Q: What is the target, and where does the binder sit?

A: It is the putative protein-export protein SecB from Pelagibacter ubique. A 71-residue minibinder pairs its first strand with a SecB strand and rests against neighbouring helices.

Q: Here is the target: MTENYKIIGNFIKDMSSETPDTPTYIFVRDKISKYKLNIDINSKAVKNGIIEVNTILRFSDQPEILKKAHFEITYTSIVKVDEKVSDKKEMEKIILCDVPNKIYPDLERIFLNLLTDSGYPGIKFEKKIDFTELYKQRAN

And the starting binder: NPNSIELFSMRLTVYFFLYKDENGKRRVMVITFLRITRYGEKIEEEEYIYRYIYDKDTDELLEIKFLFERR

Predicted complex (target, then binder):
């Protein structure tokens, strides 16, 4: 509410769902016991006070198997940062902690819906990602 | 890179491993790899690795272990 930034818009820049063949579908649906999730955040200054923050969520069933199932969303947030924010550490917290925390519940829901619609209603994230906790833990 | 418009980036990799312990109880091991990059006249990076163990049936967090840090 009293934060020095505002998310003025969000949009899905890209979304993909890949299951290469029936054996992969059956394996992921029935036998998956390990998987990998990647979350990449990048940011770029667009113009005066406007920052593009891209949050990229990638899921794969196994990193070692050729022709694996793969799902990806690039979720873009357009962020207006108050002119009074001049400290690089304050900017870092906004981009890598505050913005991700605010948008992640929506991104996670969208991604889990993609998995369900792709044929995998049983896949869920076992750990809730909390960017505030991650950011604070690194300081200690 | 003085002409870079990139500000900050983060890469978080999370591995999930479902397994059964010696008593047959279902567990989830979660390993997180976090990298933070700061762009400027000099590029700075930090890396952190944590391990979490959960009870699959109750969702109870059983263990958090700090494994690695590089600044």
């Amino acid at each position: 509410m009293t934060e020095n930034y505002k998310i003025i818009g969000n949009f899905i820049k890209d979304m993909s769902s890949e299951t290469p063949d029936t054996p992969t579908y059956i394996f992921v649906r029935d036998k998956i016991s390990k998987y990998k999730l990647n979350i990449d955040i990048n940011s770029k200054a667009v113009k005066n006070g406007i920052i593009e923050v891209n949050t990229i969520l990638r899921f794969s069933d196994q990193p070692e198997i050729l022709k694996k199932a793969h799902f990806e969303i690039t979720y873009t947030s357009i962020v207006k940062v108050d002119e009074k924010v001049s400290d690089k550490k304050e900017m870092e917290k906004i981009i890598l902690c505050d913005v991700p925390n605010k948008i992640y519940p929506d991104l996670e829901r969208i991604f889990l819906n993609l998995l369900t619609d792709s044929g995998y209603p049983g896949i869920k994230f076992e750990k809730k990602i909390d960017f505030t906790e991650l950011y604070k833990q690194r300081a200690n | 890179n003085p002409n870079s418009i990139e500000l900050f980036s983060m890469r978080l990799t999370v591995y999930f491993f479902l397994y059964k312990d010696e008593n047959g109880k279902r567990r989830v091991m979660v390993i997180t790899f976090l990298r933070i990059t700061r762009y400027g006249e000099k590029i700075e990076e930090e890396e952190y690795i944590y391990r979490y163990i959960y009870d699959k049936d109750t969702d109870e967090l059983l263990e958090i272990k700090f494994l690695f840090e590089r600044r």

How are mutants judged?

A: Each is compared with the working design, the best so far. All structures and effects on binding are computed predictions, not measurements.

Q: What comes of T to V at position 13, Y to F at 50 and I to K at 64?

A: The modelled interface improves slightly, making this the working design. V13 trades a hydrogen bond to target N38 for packing, F50 adds contact with target L134, and K64 forms a new salt bridge with target E133. Their contributions cannot be separated.

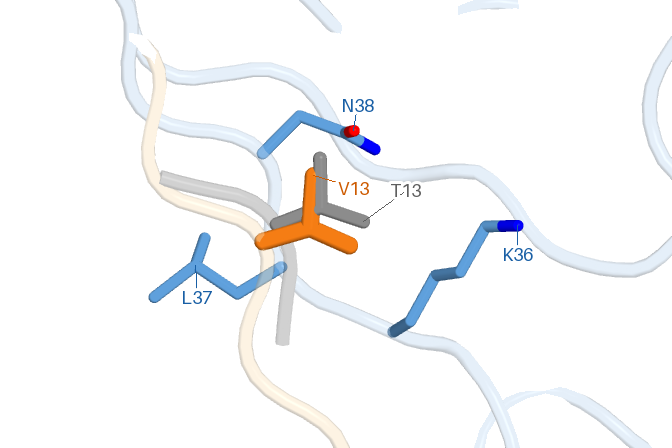
T to V at position 13 beside target K36, L37 and N38, with the old side chain gray, the new orange and target residues blue. Throughout, dashed lines are the polar contacts of just the one model drawn; only those that persist from model to model count as bonds in the text.

Q: And N to L at position 3?

A: Predicted binding is about the same, so N3 stays. Either loop residue only grazes the target around A45.

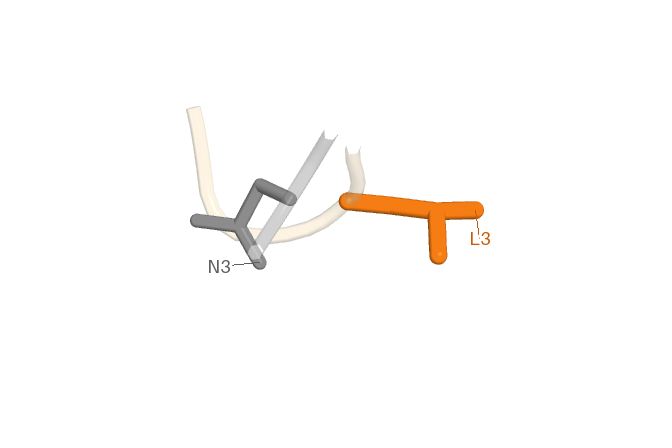
N to L at position 3, with no target residue near enough to draw.

Q: What about I to K at position 5 with M to P at 10?

A: The mutant is level by the score and is not kept. Its pose differs, and backbone hydrogen bonds to target A45 and I41 disappear. Proline lacks the amide hydrogen used in strand pairing, and here lies against target E92, I95 and L96. The contacts do not explain the tie.

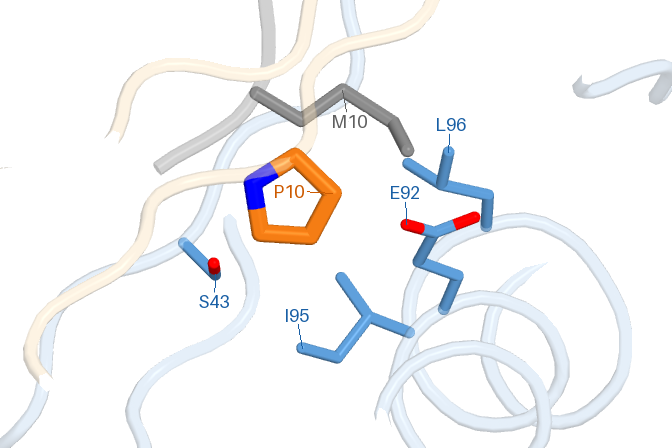
M to P at position 10 near target S43, E92, I95 and L96, with the old binder laid onto the new pose.

Q: N to M at position 1 with Y to H at 52?

A: The modelled interface holds steady, and neither is adopted. The binder's first residue hardly engages either way, while H52 preserves the tyrosine's hydrogen bond to target Q137.

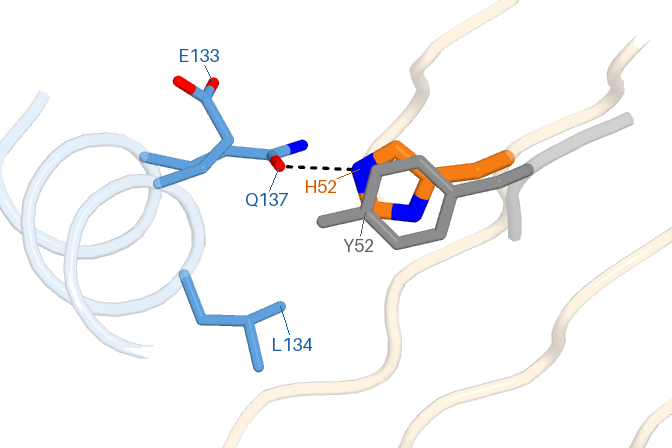
Y to H at position 52 beside target E133, L134 and Q137.

Q: How about L to F at position 12, I to D at 36 and R to Q at 71?

A: Together they are predicted to diminish binding and are dropped. F12 keeps its strand pairing but stops packing against target I39. D36, on the second strand, exchanges packing with target L96, Y135 and R138 for a salt bridge to R138, and Q71 loses a hydrogen bond to that arginine's backbone. Lost nonpolar contact may be the cost.

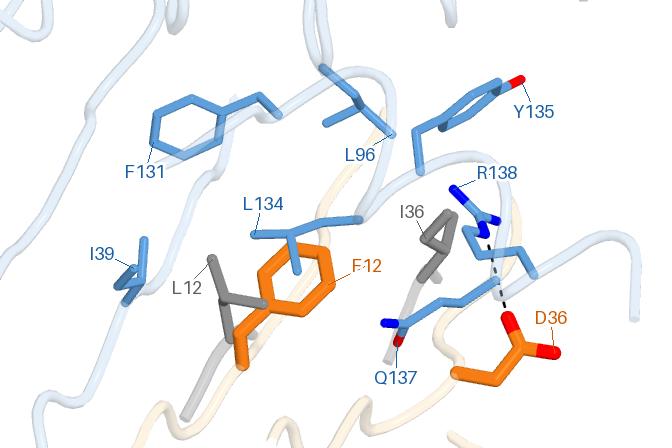
L to F at position 12 and I to D at 36, among target I39, L96, L134, Y135 and R138.

Q: R to S at position 11?

A: It ties by the score, so R11 remains. A hydrogen bond replaces the salt bridge to target D40, and a like charge near target R58 goes, perhaps balancing the exchange.

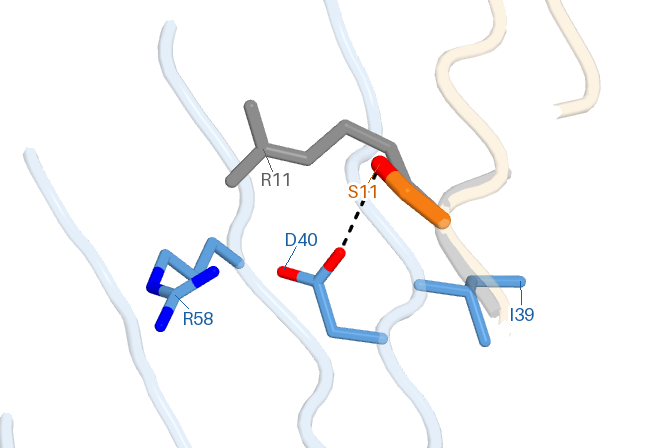
R to S at position 11 beside target I39, D40 and R58.

Q: I to S at position 5?

A: Predicted binding hardly moves, and I5 stays. This loop residue holds target A45 through its backbone, which serine does too.

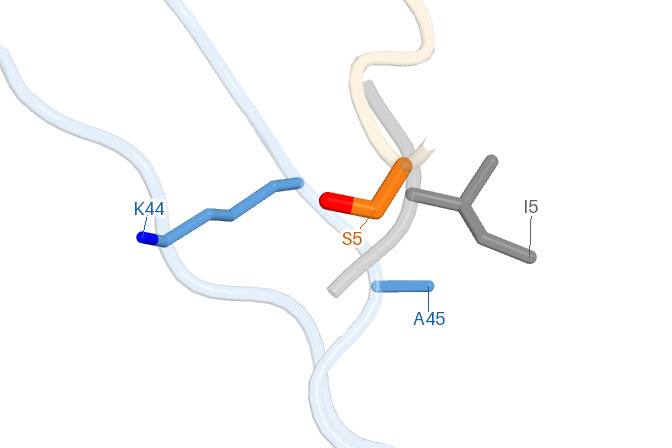
I to S at position 5 beside target K44 and A45.

Q: What follows from V to I at position 14 with F to T at 66?

A: The pair is predicted to boost binding and joins the working design. The larger I14 adds packing against target L37 while retaining I129. On the fourth strand, T66 hydrogen-bonds to target Q137, where phenylalanine had no lasting contact. Either or both could be responsible.

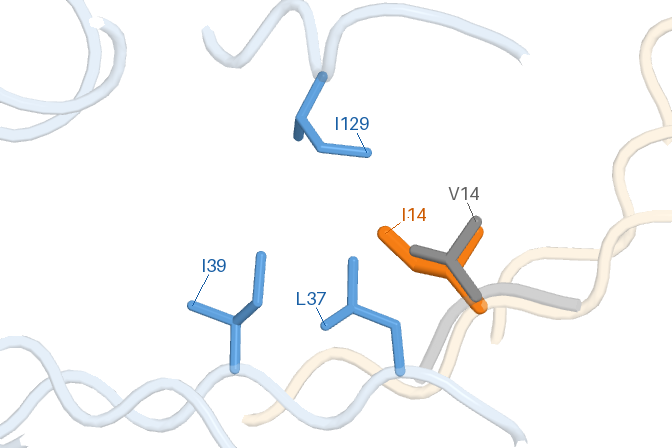
V to I at position 14 beside target L37, I39 and I129.

Q: S to I at position 4 with F to K at 8?

A: The modelled interface deteriorates slightly, so both are discarded. Binder residue 4 moves from target K44 to the region around M91. F8 lies against target M91, E92, I95 and L96, whereas K8 retains only E92, and nearby backbone pairing is lost. Lysine probably suits this largely nonpolar patch poorly.

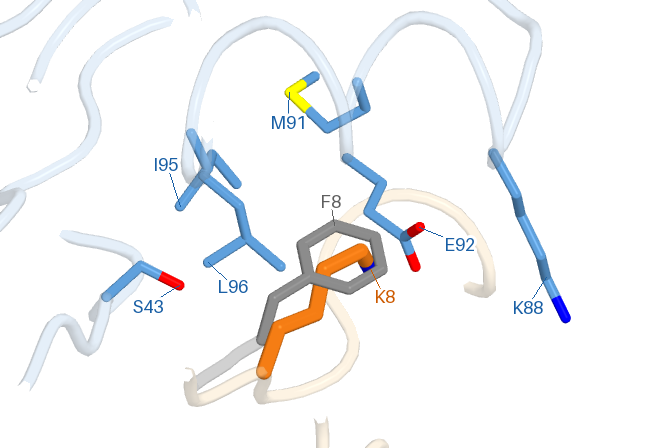
F to K at position 8 near target M91, E92, I95 and L96.

Q: R to S at position 11 with Y to F at 52?

A: The score is essentially unchanged, and the working design stands. S11 again hydrogen-bonds to target D40, while F52 keeps the ring's contacts with target E133 and L134 and adds Q137.

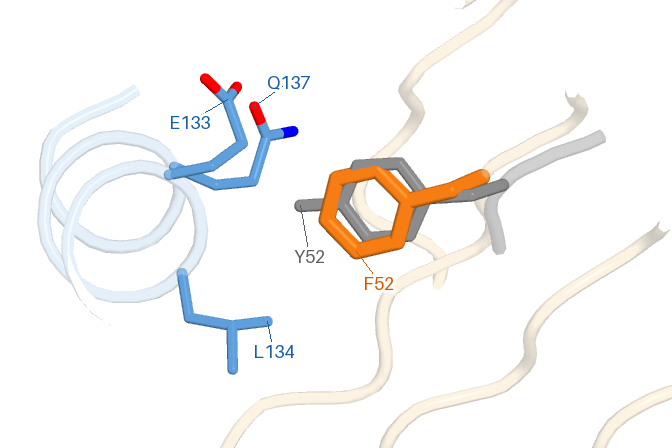
Y to F at position 52 beside target E133, L134 and Q137.

Q: L to M at position 34?

A: This mutant is superior by the score and becomes the working design. From the second strand, leucine only brushes target L134 and R138, but methionine settles against L134, probably because its flexible, unbranched chain reaches farther. Binder M10 also regains contact with target F131, and binder Y52 hydrogen-bonds to target E133.

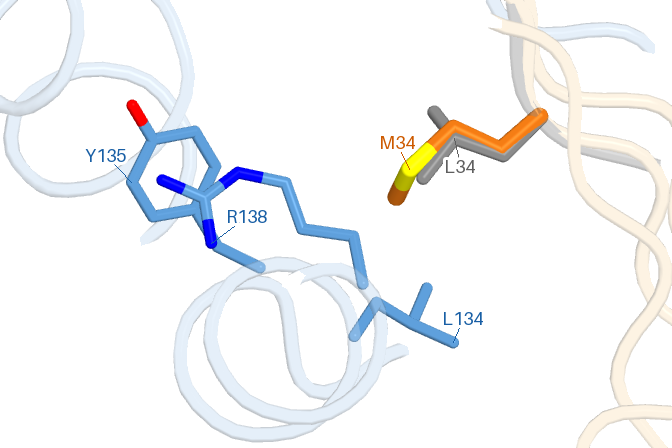
L to M at position 34 beside target L134, Y135 and R138.

Q: S to E at position 9 with Y to F at 52?

A: The modelled interface is no better or worse, so neither is kept. E9 touches target N42 as serine does. F52 loses the hydrogen bond and packing with target E133 but retains L134 and Q137, suggesting the hydroxyl is dispensable.

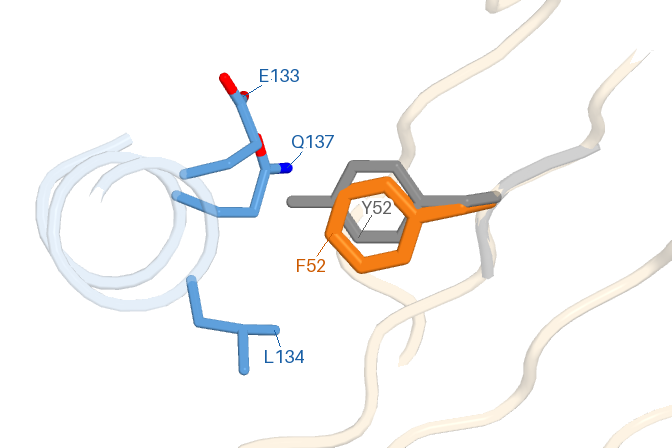
Y to F at position 52 near target E133, L134 and Q137.

Q: Y to L at position 15 with T to S at 66?

A: The mutant is inferior by the score and is set aside. L15 still meets target K36, but S66 loses the hydrogen bond to target Q137. Packing against target L37, F131 and L134 also thins elsewhere, and neither mutation can be blamed alone.

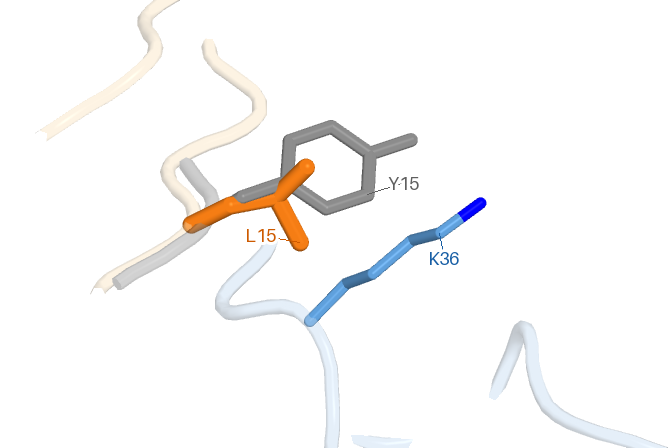
Y to L at position 15 beside target K36.

Q: What of M to I at position 10, I to L at 14 and Y to W at 15?

A: Predicted binding is much the same, and none is carried forward. I10 keeps target I41 and L96 but loses F131, L14 shifts its packing from target L37 to I39, and W15 still meets target K36. Backbone pairing survives, so the strand seems to tolerate similar side chains.

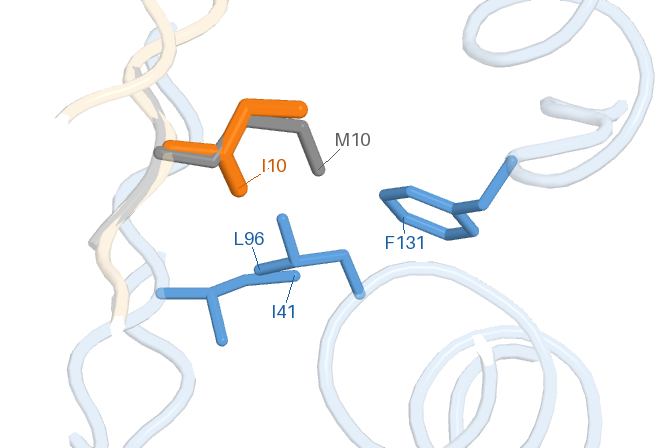
M to I at position 10 beside target I41, L96 and F131.

Q: F to Y at position 8 with R to M at 11?

A: They make no real difference by the score and are left out. Y8 keeps phenylalanine's contacts and adds a hydrogen bond to the backbone of target K88, while M11 gives up the salt bridge to target D40. The effects may be small or may cancel.

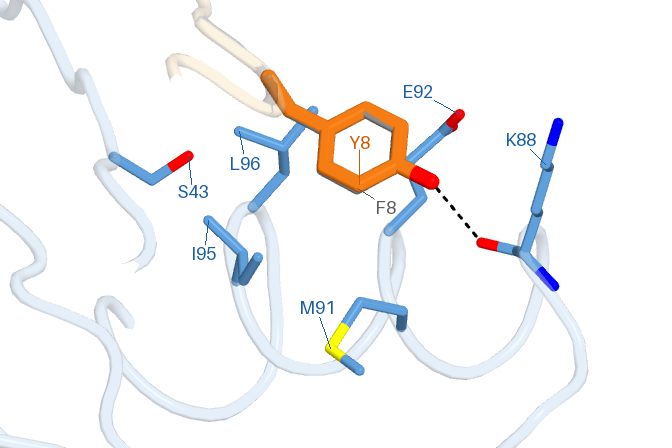
F to Y at position 8 near target K88, M91, E92, I95 and L96.

Q: R to E at position 11 with F to Y at 50?

A: The modelled interface deteriorates, so the working design is retained. E11 puts a negative charge beside target D40 in place of a salt bridge. Y50, on the third strand, keeps target Q137 but loses L134 and R138. Repulsion and lost packing are both plausible causes.

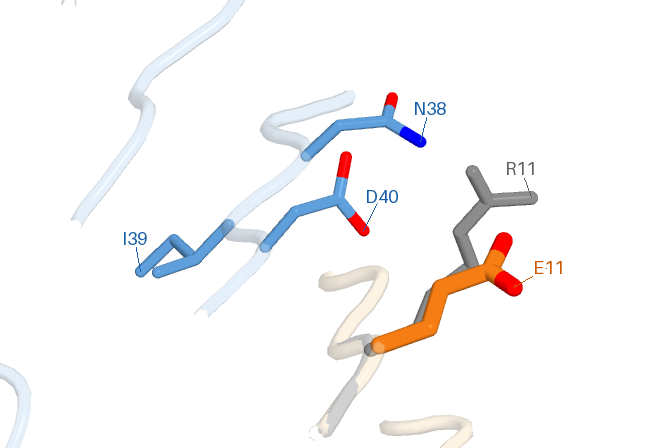
R to E at position 11 beside target N38, I39 and D40.

Q: Which design is best overall?

A: The one carrying V13, I14, M34, F50, K64 and T66. It is far superior to the start by the score, and its interface is predicted with confidence.

Its sequence is: NPNSIELFSMRLVIYFFLYKDENGKRRVMVITFMRITRYGEKIEEEEYIFRYIYDKDTDELLEKKTLFERR

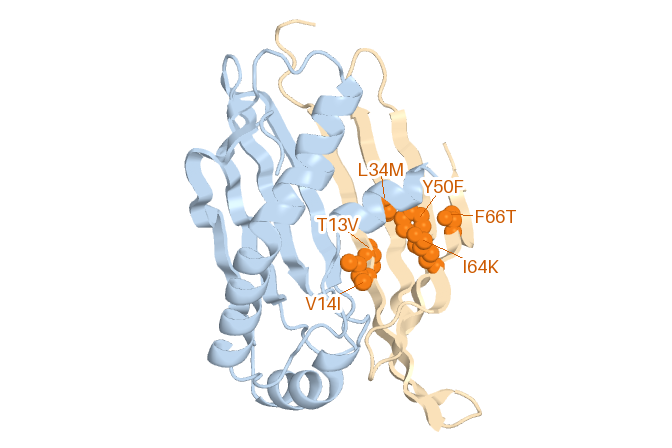
The final complex, with the target pale blue, the binder pale orange and side chains that differ from the start as orange spheres.

Q: What does this target want from a binder?

A: The predictions favor backbone pairing along target L37 to A45, supported by nonpolar side chains at binder positions 7, 10, 12 and 14 and an aromatic ring at 8. Around target L134, they favor methionine at binder position 34 and rings at 50 and 52. Binder K64 and T66 supply polar partners for target E133 and Q137, though neither is tested alone.

Binder position 11 accepts arginine or serine, and positions 3 and 5 appear tolerant. On the evidence of combined mutations, the predictions disfavor charges at binder positions 8 and 36, an acidic residue facing target D40, and changes that give up packing on target L134.